Designing an antibody Fv against a Fis-like protein

The target is a putative Fis-like DNA-binding protein from Pseudomonadota, and the sequence used here may be just one domain of it. The site spans helices and adjoining loops, including the end of the chain shown, and mixes many basic side chains with hydrophobic ones.

Target sequence: MDDSSETGSGVSLESAVTRSLEKYFENLRGYEPLPLYTMVISTVEKPLLIYAMKLARGNKCEAARLLGINRNTLHTKLKQHNLI

The binder is an antibody Fv with a heavy chain (HC) and a light chain (LC). Numbering is sequential along each chain, and residues without a chain label belong to the target.

Starting design: VH: DVQLQESGPSLVKPSQTLSLTCSVTGDSITSEVWSWIRKFPGNRLEYMGYVDDDGDTYYNPSLKSRISITRDTSKNQYYLDLNSVTTEDTATYYCANLSDGYWGQGTLVTVSA VL: DIVLTQSPATLSVTPGNSVSLSCRASQSIDVALHWYQQKSHESPRLLIKYADVLDSGIPSRFSGSGSGTDFTLSINSVETEDFGMYFCQQGDSLPLTFGGGTKLEIK

Predicted structure:
Amino acid sequence: MDDSSETGSGVSLESAVTRSLEKYFENLRGYEPLPLYTMVISTVEKPLLIYAMKLARGNKCEAARLLGINRNTLHTKLKQHNLI
Amino acid sequence: DVQLQESGPSLVKPSQTLSLTCSVTGDSITSEVWSWIRKFPGNRLEYMGYVDDDGDTYYNPSLKSRISITRDTSKNQYYLDLNSVTTEDTATYYCANLSDGYWGQGTLVTVSA
Amino acid sequence: DIVLTQSPATLSVTPGNSVSLSCRASQSIDVALHWYQQKSHESPRLLIKYADVLDSGIPSRFSGSGSGTDFTLSINSVETEDFGMYFCQQGDSLPLTFGGGTKLEIK
Repeated sequence: MDDSSETGSGVSLESAVTRSLEKYFENLRGYEPLPLYTMVISTVEKPLLIYAMKLARGNKCEAARLLGINRNTLHTKLKQHNLI
Repeated sequence: DVQLQESGPSLVKPSQTLSLTCSVTGDSITSEVWSWIRKFPGNRLEYMGYVDDDGDTYYNPSLKSRISITRDTSKNQYYLDLNSVTTEDTATYYCANLSDGYWGQGTLVTVSA
Repeated sequence: DIVLTQSPATLSVTPGNSVSLSCRASQSIDVALHWYQQKSHESPRLLIKYADVLDSGIPSRFSGSGSGTDFTLSINSVETEDFGMYFCQQGDSLPLTFGGGTKLEIK
């Protein structure tokens, strides 16, 4: 899935999500967790959208193409994350 | 290309409603998010709110009970109503599409008895 | 609300010299930071979007950098037409907020 060929962080997206969840549950100390699916997807989705818009130089059609989703879906997701 | 133009009164009395129109040409208001921003004396900018492509609105909580943003898609216009104004509402008012960086020329509204 | 703090408030420069303007956010805004120029009696002009992407038609002497909370606008070899106010704006969270501005003036 994720290409980790860069030596910097070296962290795959898979392991970053796992590490974040391990830390989340460690800090939770037995309290009830938030809905995990929504929490994880929303946390990952927002920076993905911001970066796609940056790479597309603000052009929604191009950002949607880079993301592999249609323009209307992108518009809805941007609104959901308060990015427009 | 896209152009925005504010229109409305330049003088409003305290306690009245400030009403402005933004006329948009070169794009449909049903395709983007359209905002109102104001600039106070002293160069402070405040985001007021928007109306989006679906007709949904957002209002800055600082203005929530006083602000209304509406649109008329047949005229390609959107509107600002700010109720119960005081002298502190004196500012230059801009309509804008912030995502593409389009701003109107601005209109100075003075609130004075 | 996300507070954007711009520094310095005023920057005096001789044309031909280079300058950098700072914008700091009270919390991370990723790269959702945009820069505007506003000259007297004009509307704001978008210069830089998403921290470092030059808007169409903006001279290449303008550049931006930063992510997270610390952002910089740089003007290489300032020209007389560059004097005026500069504002940063975050696009990460509603309400959208603006910095207090940096006035660039002739030394």

All structures and changes in binding described here come from computation, and none has been measured. Each variant carries one swap and is compared with the template, meaning the best design so far.

We begin with HC E32N in CDR-H1, where the glutamate forms a salt bridge with Lys60. Predicted affinity is essentially unchanged, and the template stays as it is. The asparagine makes a hydrogen bond to the same lysine, which suggests that a neutral polar partner serves about as well as a charged one here.

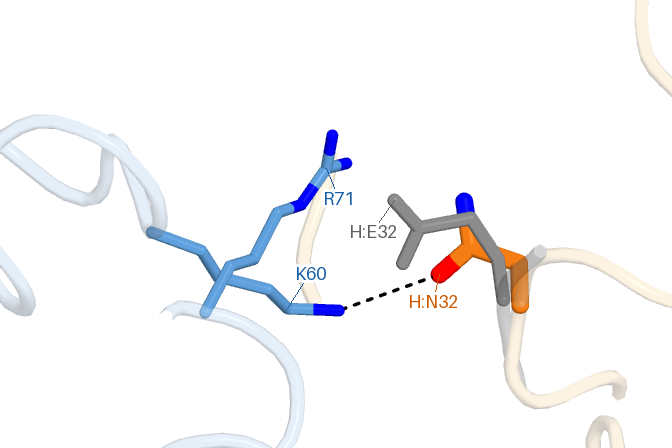
HC E32N is shown near Lys60 and Arg71, with the old side chain gray, the new one orange and target residues blue. Here and below, any dashes link polar atoms that lie close in one sampled model; the text follows the consensus of the predictions, so the two can differ.

LC A32G removes the methyl group of a CDR-L1 alanine that only grazes Ile50. The swap is expected to reduce affinity and is dropped. The glycine has no lasting contact with the target. So light a contact hardly explains the result alone, and the extra flexibility of glycine may also unsettle the loop.

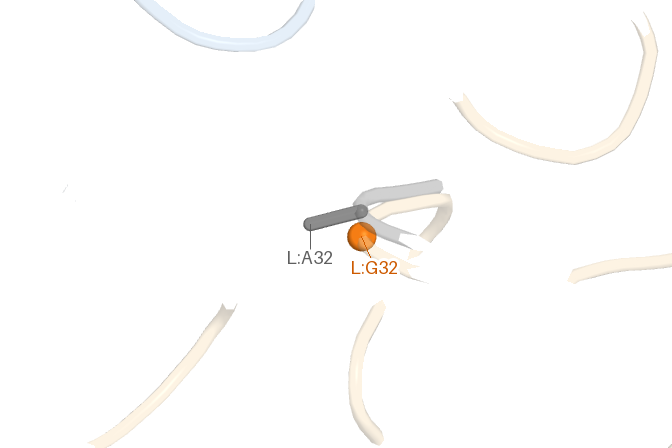
LC A32G is shown with no target residue close enough to be drawn.

In CDR-H2, HC Asp52 lies against Lys79 and forms a salt bridge with it. HC D52G takes that side chain away. There is no appreciable predicted gain or loss, so the aspartate stays. The glycine scarcely reaches Lys79, but HC Asp56 picks up a salt bridge to it. With HC Asp53 and HC Asp54 also nearby, the lysine probably has acidic partners to spare.

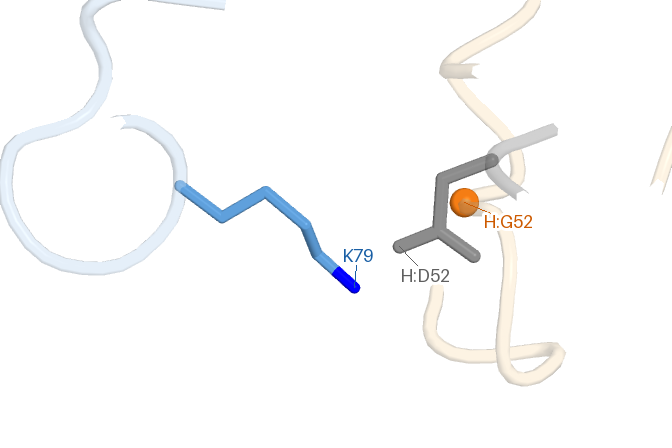
HC D52G is shown beside Lys79.

LC L54V shortens a CDR-L2 leucine that is in marginal contact with Arg57. By the score, the variant is level with the template, and it is not adopted. The valine hydrogen-bonds to Arg57 through its backbone, an interaction that needs no particular side chain.

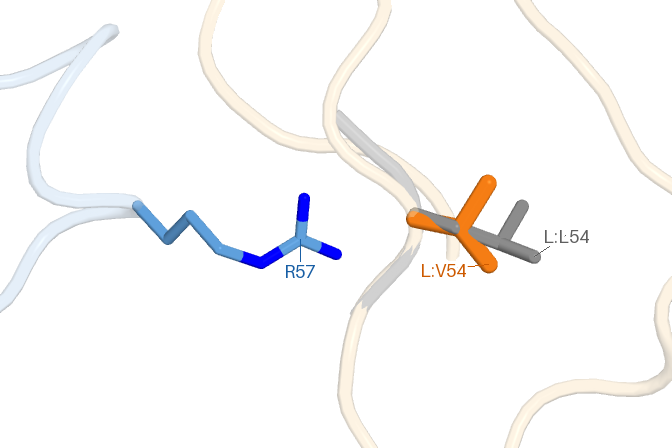
LC L54V is shown beside Arg57.

HC D52S returns to the aspartate paired with Lys79 and puts a small polar residue in its place. Predicted affinity holds steady, and the template is unchanged. The serine only brushes the lysine, and this time no replacement salt bridge appears. Taken with the glycine variant, this suggests that the neighboring aspartates already meet the needs of Lys79.

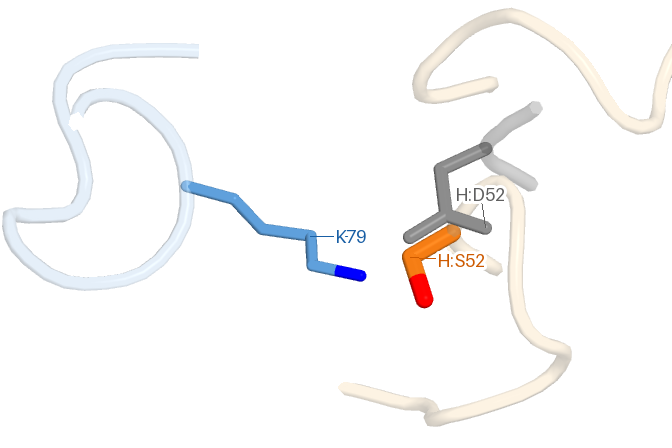
HC D52S is shown beside Lys79.

LC D30F replaces a CDR-L1 aspartate that rests against Ile50. Predicted affinity increases, and this variant becomes the template. The phenylalanine contacts Pro47, Ile50 and Tyr51, while LC Tyr50 also comes to lie against Ile50. These target residues form a largely nonpolar patch on one face of a helix. A carboxylate is costly to strip of water against such a surface, whereas an aromatic ring can cover it, and that difference is the likely source of the gain.

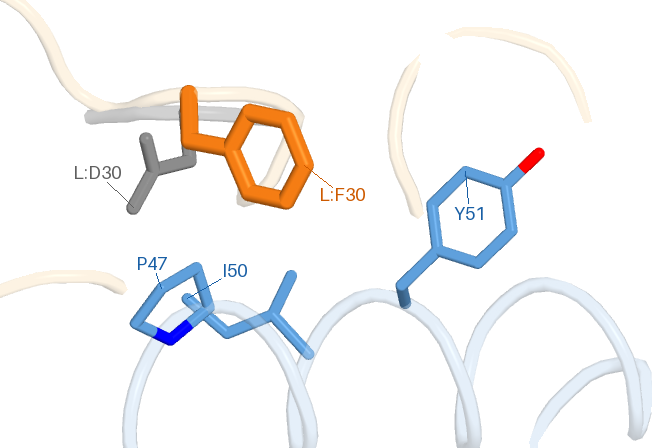
LC D30F is shown with Pro47, Ile50 and Tyr51.

In CDR-L3, LC Leu94 sits against Asn82, and LC L94E puts a negative charge there. The result is a predicted loss, so the leucine is kept. The glutamate still contacts Asn82 but forms no salt bridge. The contacts alone do not explain the difference, though partly burying an unpaired charge is a plausible cost, even on a target this basic.

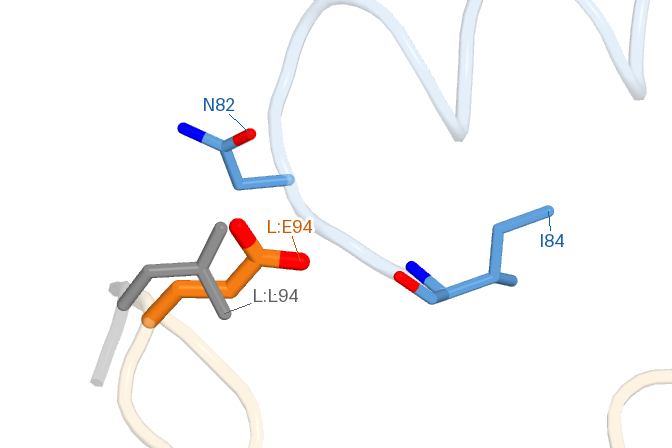
LC L94E is shown with Asn82 and Ile84.

LC Y50D changes a CDR-L2 tyrosine that lies across Ile50, Met53 and Lys54, with its backbone hydrogen-bonded to Lys54. Predicted affinity decreases sharply, and the swap is rejected. The variant cannot be placed reliably on the target, so there are no new contacts to interpret. Presumably the short, charged aspartate cannot stand in for a broad ring spread over nonpolar side chains.

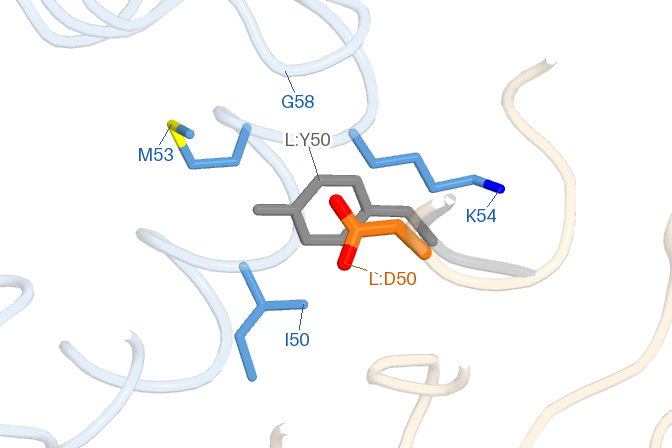
LC Y50D is overlaid on the template's pose, with Ile50, Met53, Lys54 and Gly58.

LC L54D places an acid at the leucine whose backbone, in the current template, hydrogen-bonds to Arg57. The swap is expected to leave affinity about where it was and is not carried forward. The aspartate keeps the backbone bond without forming a salt bridge to the arginine. Leucine, valine and aspartate all fare alike, consistent with a position that works through its main chain.

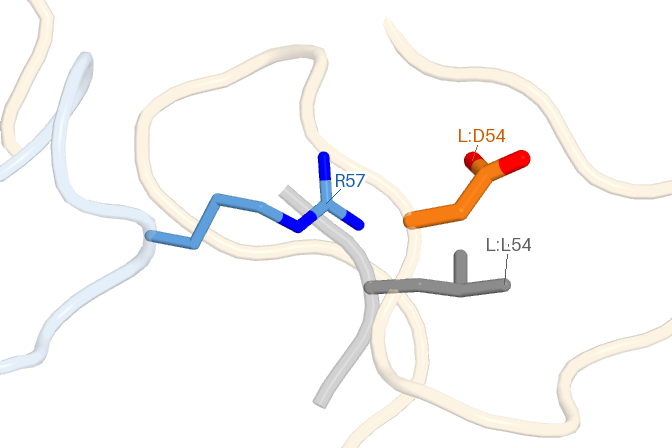
LC L54D is shown beside Arg57.

LC Y50P substitutes proline for the tyrosine that covers Ile50, Met53 and Lys54. This variant is far inferior by the score, and the tyrosine remains. Again, no dependable binding pose emerges. Proline may distort the loop, but what it shares with aspartate is the lack of a large aromatic side chain, which is the simplest explanation for both results.

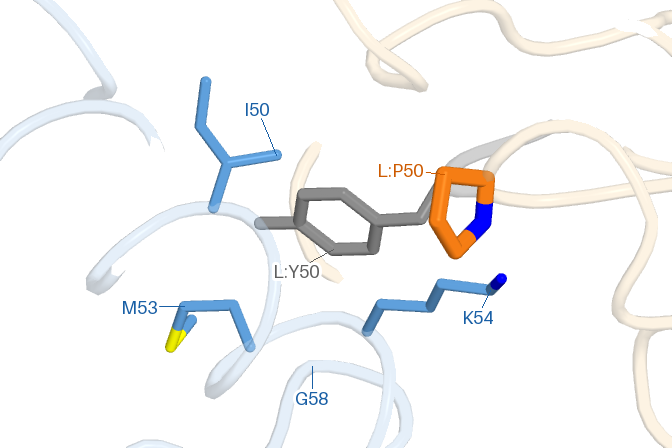
LC Y50P is shown with Ile50, Met53, Lys54 and Gly58.

The heavy chain has its own tyrosine at position 50, in CDR-H2, which makes only glancing contact with Ile84. HC Y50F removes its hydroxyl. Predicted affinity hardly moves, and the template stands. The phenylalanine touches Ile84 just as lightly, so the hydroxyl appears to contribute little.

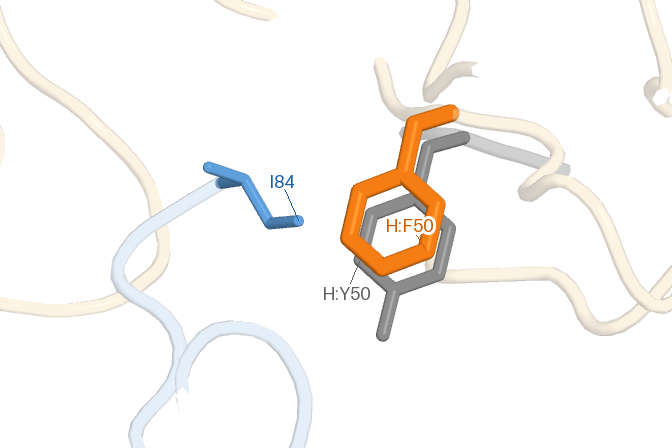
HC Y50F is shown beside Ile84.

LC G91L adds bulk to a CDR-L3 glycine that just reaches Asn82 and Leu83. Neither a gain nor a loss is predicted, and the glycine is retained. The leucine makes the same faint contacts, while the backbone hydrogen bond from LC Tyr50 to Lys54 disappears. There seems to be room for a larger side chain here, but this one finds little more of the target to touch.

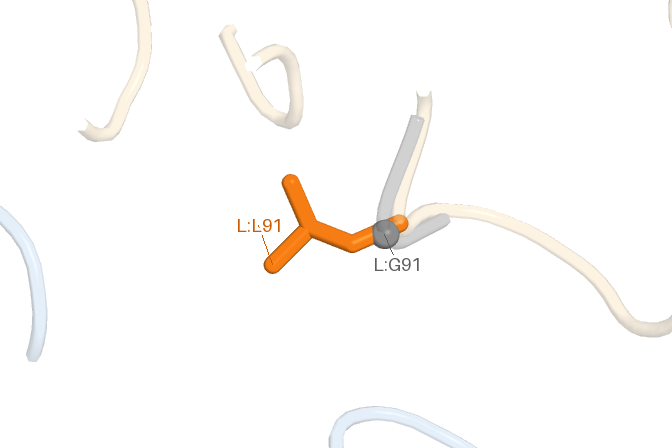
LC G91L is shown with no target residue near enough to be drawn.

In CDR-H3, HC Ser99 lies against Ile84, and HC S99M makes the side chain longer and less polar. The swap is expected to enhance affinity and enters the template alongside LC D30F. The methionine also contacts Ile84, and HC Tyr50 now settles more firmly against that residue. A flexible, nonpolar side chain probably encloses the isoleucine better than a small hydroxyl-bearing one does.

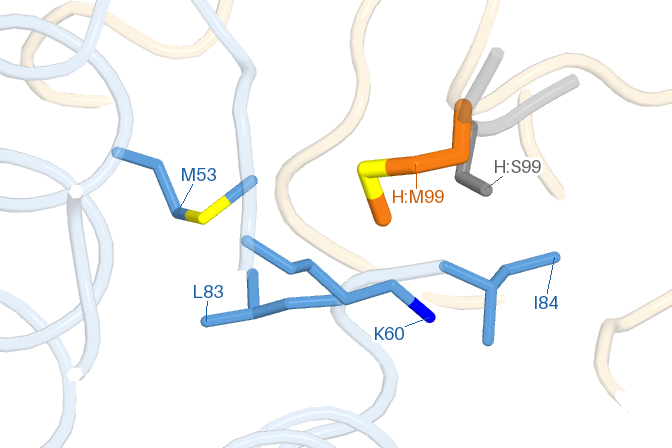
HC S99M is shown with Met53, Lys60, Leu83 and Ile84.

LC V31L enlarges a CDR-L1 valine that, in the current template, rests on Lys54. Predicted affinity stays much the same, so the valine is kept. The leucine reaches Tyr51 as well as Lys54, but LC Tyr50 loses its backbone hydrogen bond to Lys54. These changes might offset each other, although LC G91L lost the same bond with little effect, so both may simply be minor.

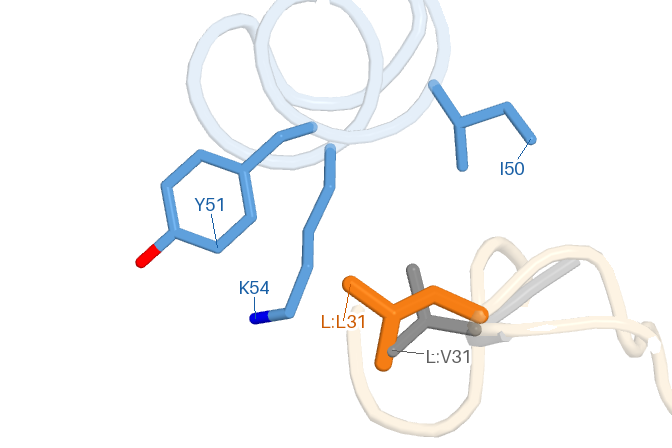
LC V31L is shown with Ile50, Tyr51 and Lys54.

LC L96K introduces a positive charge in CDR-L3, at a leucine that contacts Ile84. The outcome is a predicted gain, and the variant becomes the template. The lysine hydrogen-bonds to the backbones of Asn82 and Ile84. Its amino group can donate bonds to main-chain oxygens that leucine cannot satisfy, which probably explains why a basic residue suits this spot on a lysine-rich target.

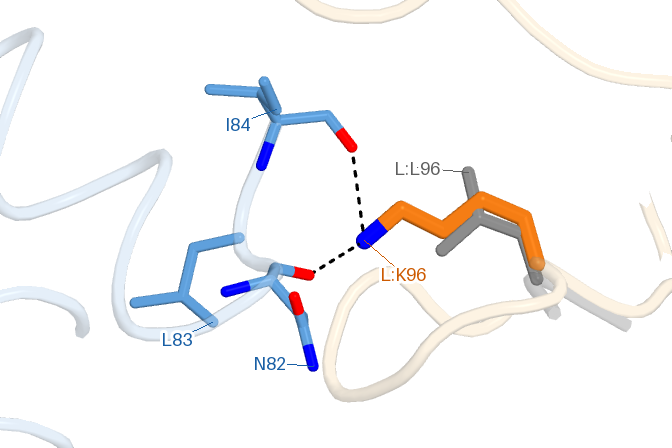
LC L96K is shown with Asn82, Leu83 and Ile84.

The best design overall is LC D30F + HC S99M + LC L96K. It shows a large predicted gain over the starting design, and its interface is modelled with confidence.

Final design: VH: DVQLQESGPSLVKPSQTLSLTCSVTGDSITSEVWSWIRKFPGNRLEYMGYVDDDGDTYYNPSLKSRISITRDTSKNQYYLDLNSVTTEDTATYYCANLMDGYWGQGTLVTVSA VL: DIVLTQSPATLSVTPGNSVSLSCRASQSIFVALHWYQQKSHESPRLLIKYADVLDSGIPSRFSGSGSGTDFTLSINSVETEDFGMYFCQQGDSLPKTFGGGTKLEIK

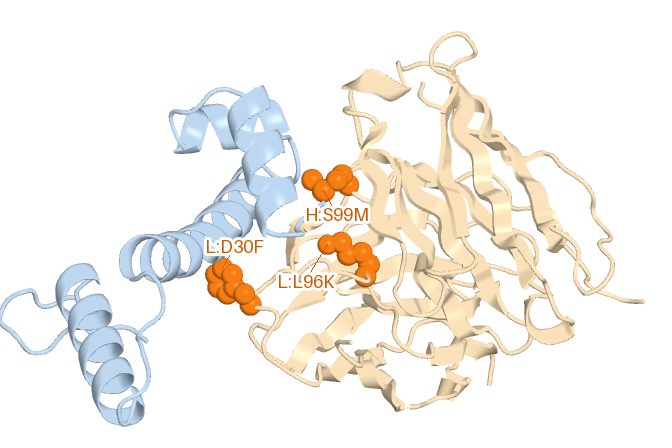
The final complex is shown with the target pale blue, the binder pale orange and the side chains that differ from the start as orange spheres.

The predictions favor a binder that covers two nonpolar regions. On the helix bearing Pro47, Ile50, Tyr51 and Met53, they favor aromatic rings at LC 30 and LC 50, with alanine preferred to glycine at LC 32. Around Ile84, they favor methionine at HC 99, flanked by HC Val33 and HC Tyr50. Close by, lysine at LC 96 supplies hydrogen bonds to the target's backbone, and leucine at LC 94 rests on Asn82.

Acidic residues meet the surrounding positive charges in the final model: HC Glu32 pairs with Lys60 and Arg71, the CDR-H2 aspartates with Lys79, LC Asp52 with Lys54, and LC Asp92 with Lys46. The two of these that were varied, HC 32 and HC 52, can each lose their charge with little predicted effect, and LC 54 accepts quite different side chains. Above all, the predictions argue against giving up the ring of LC Tyr50, and against placing acids at LC 30, LC 50 or LC 94 merely because the site as a whole is basic.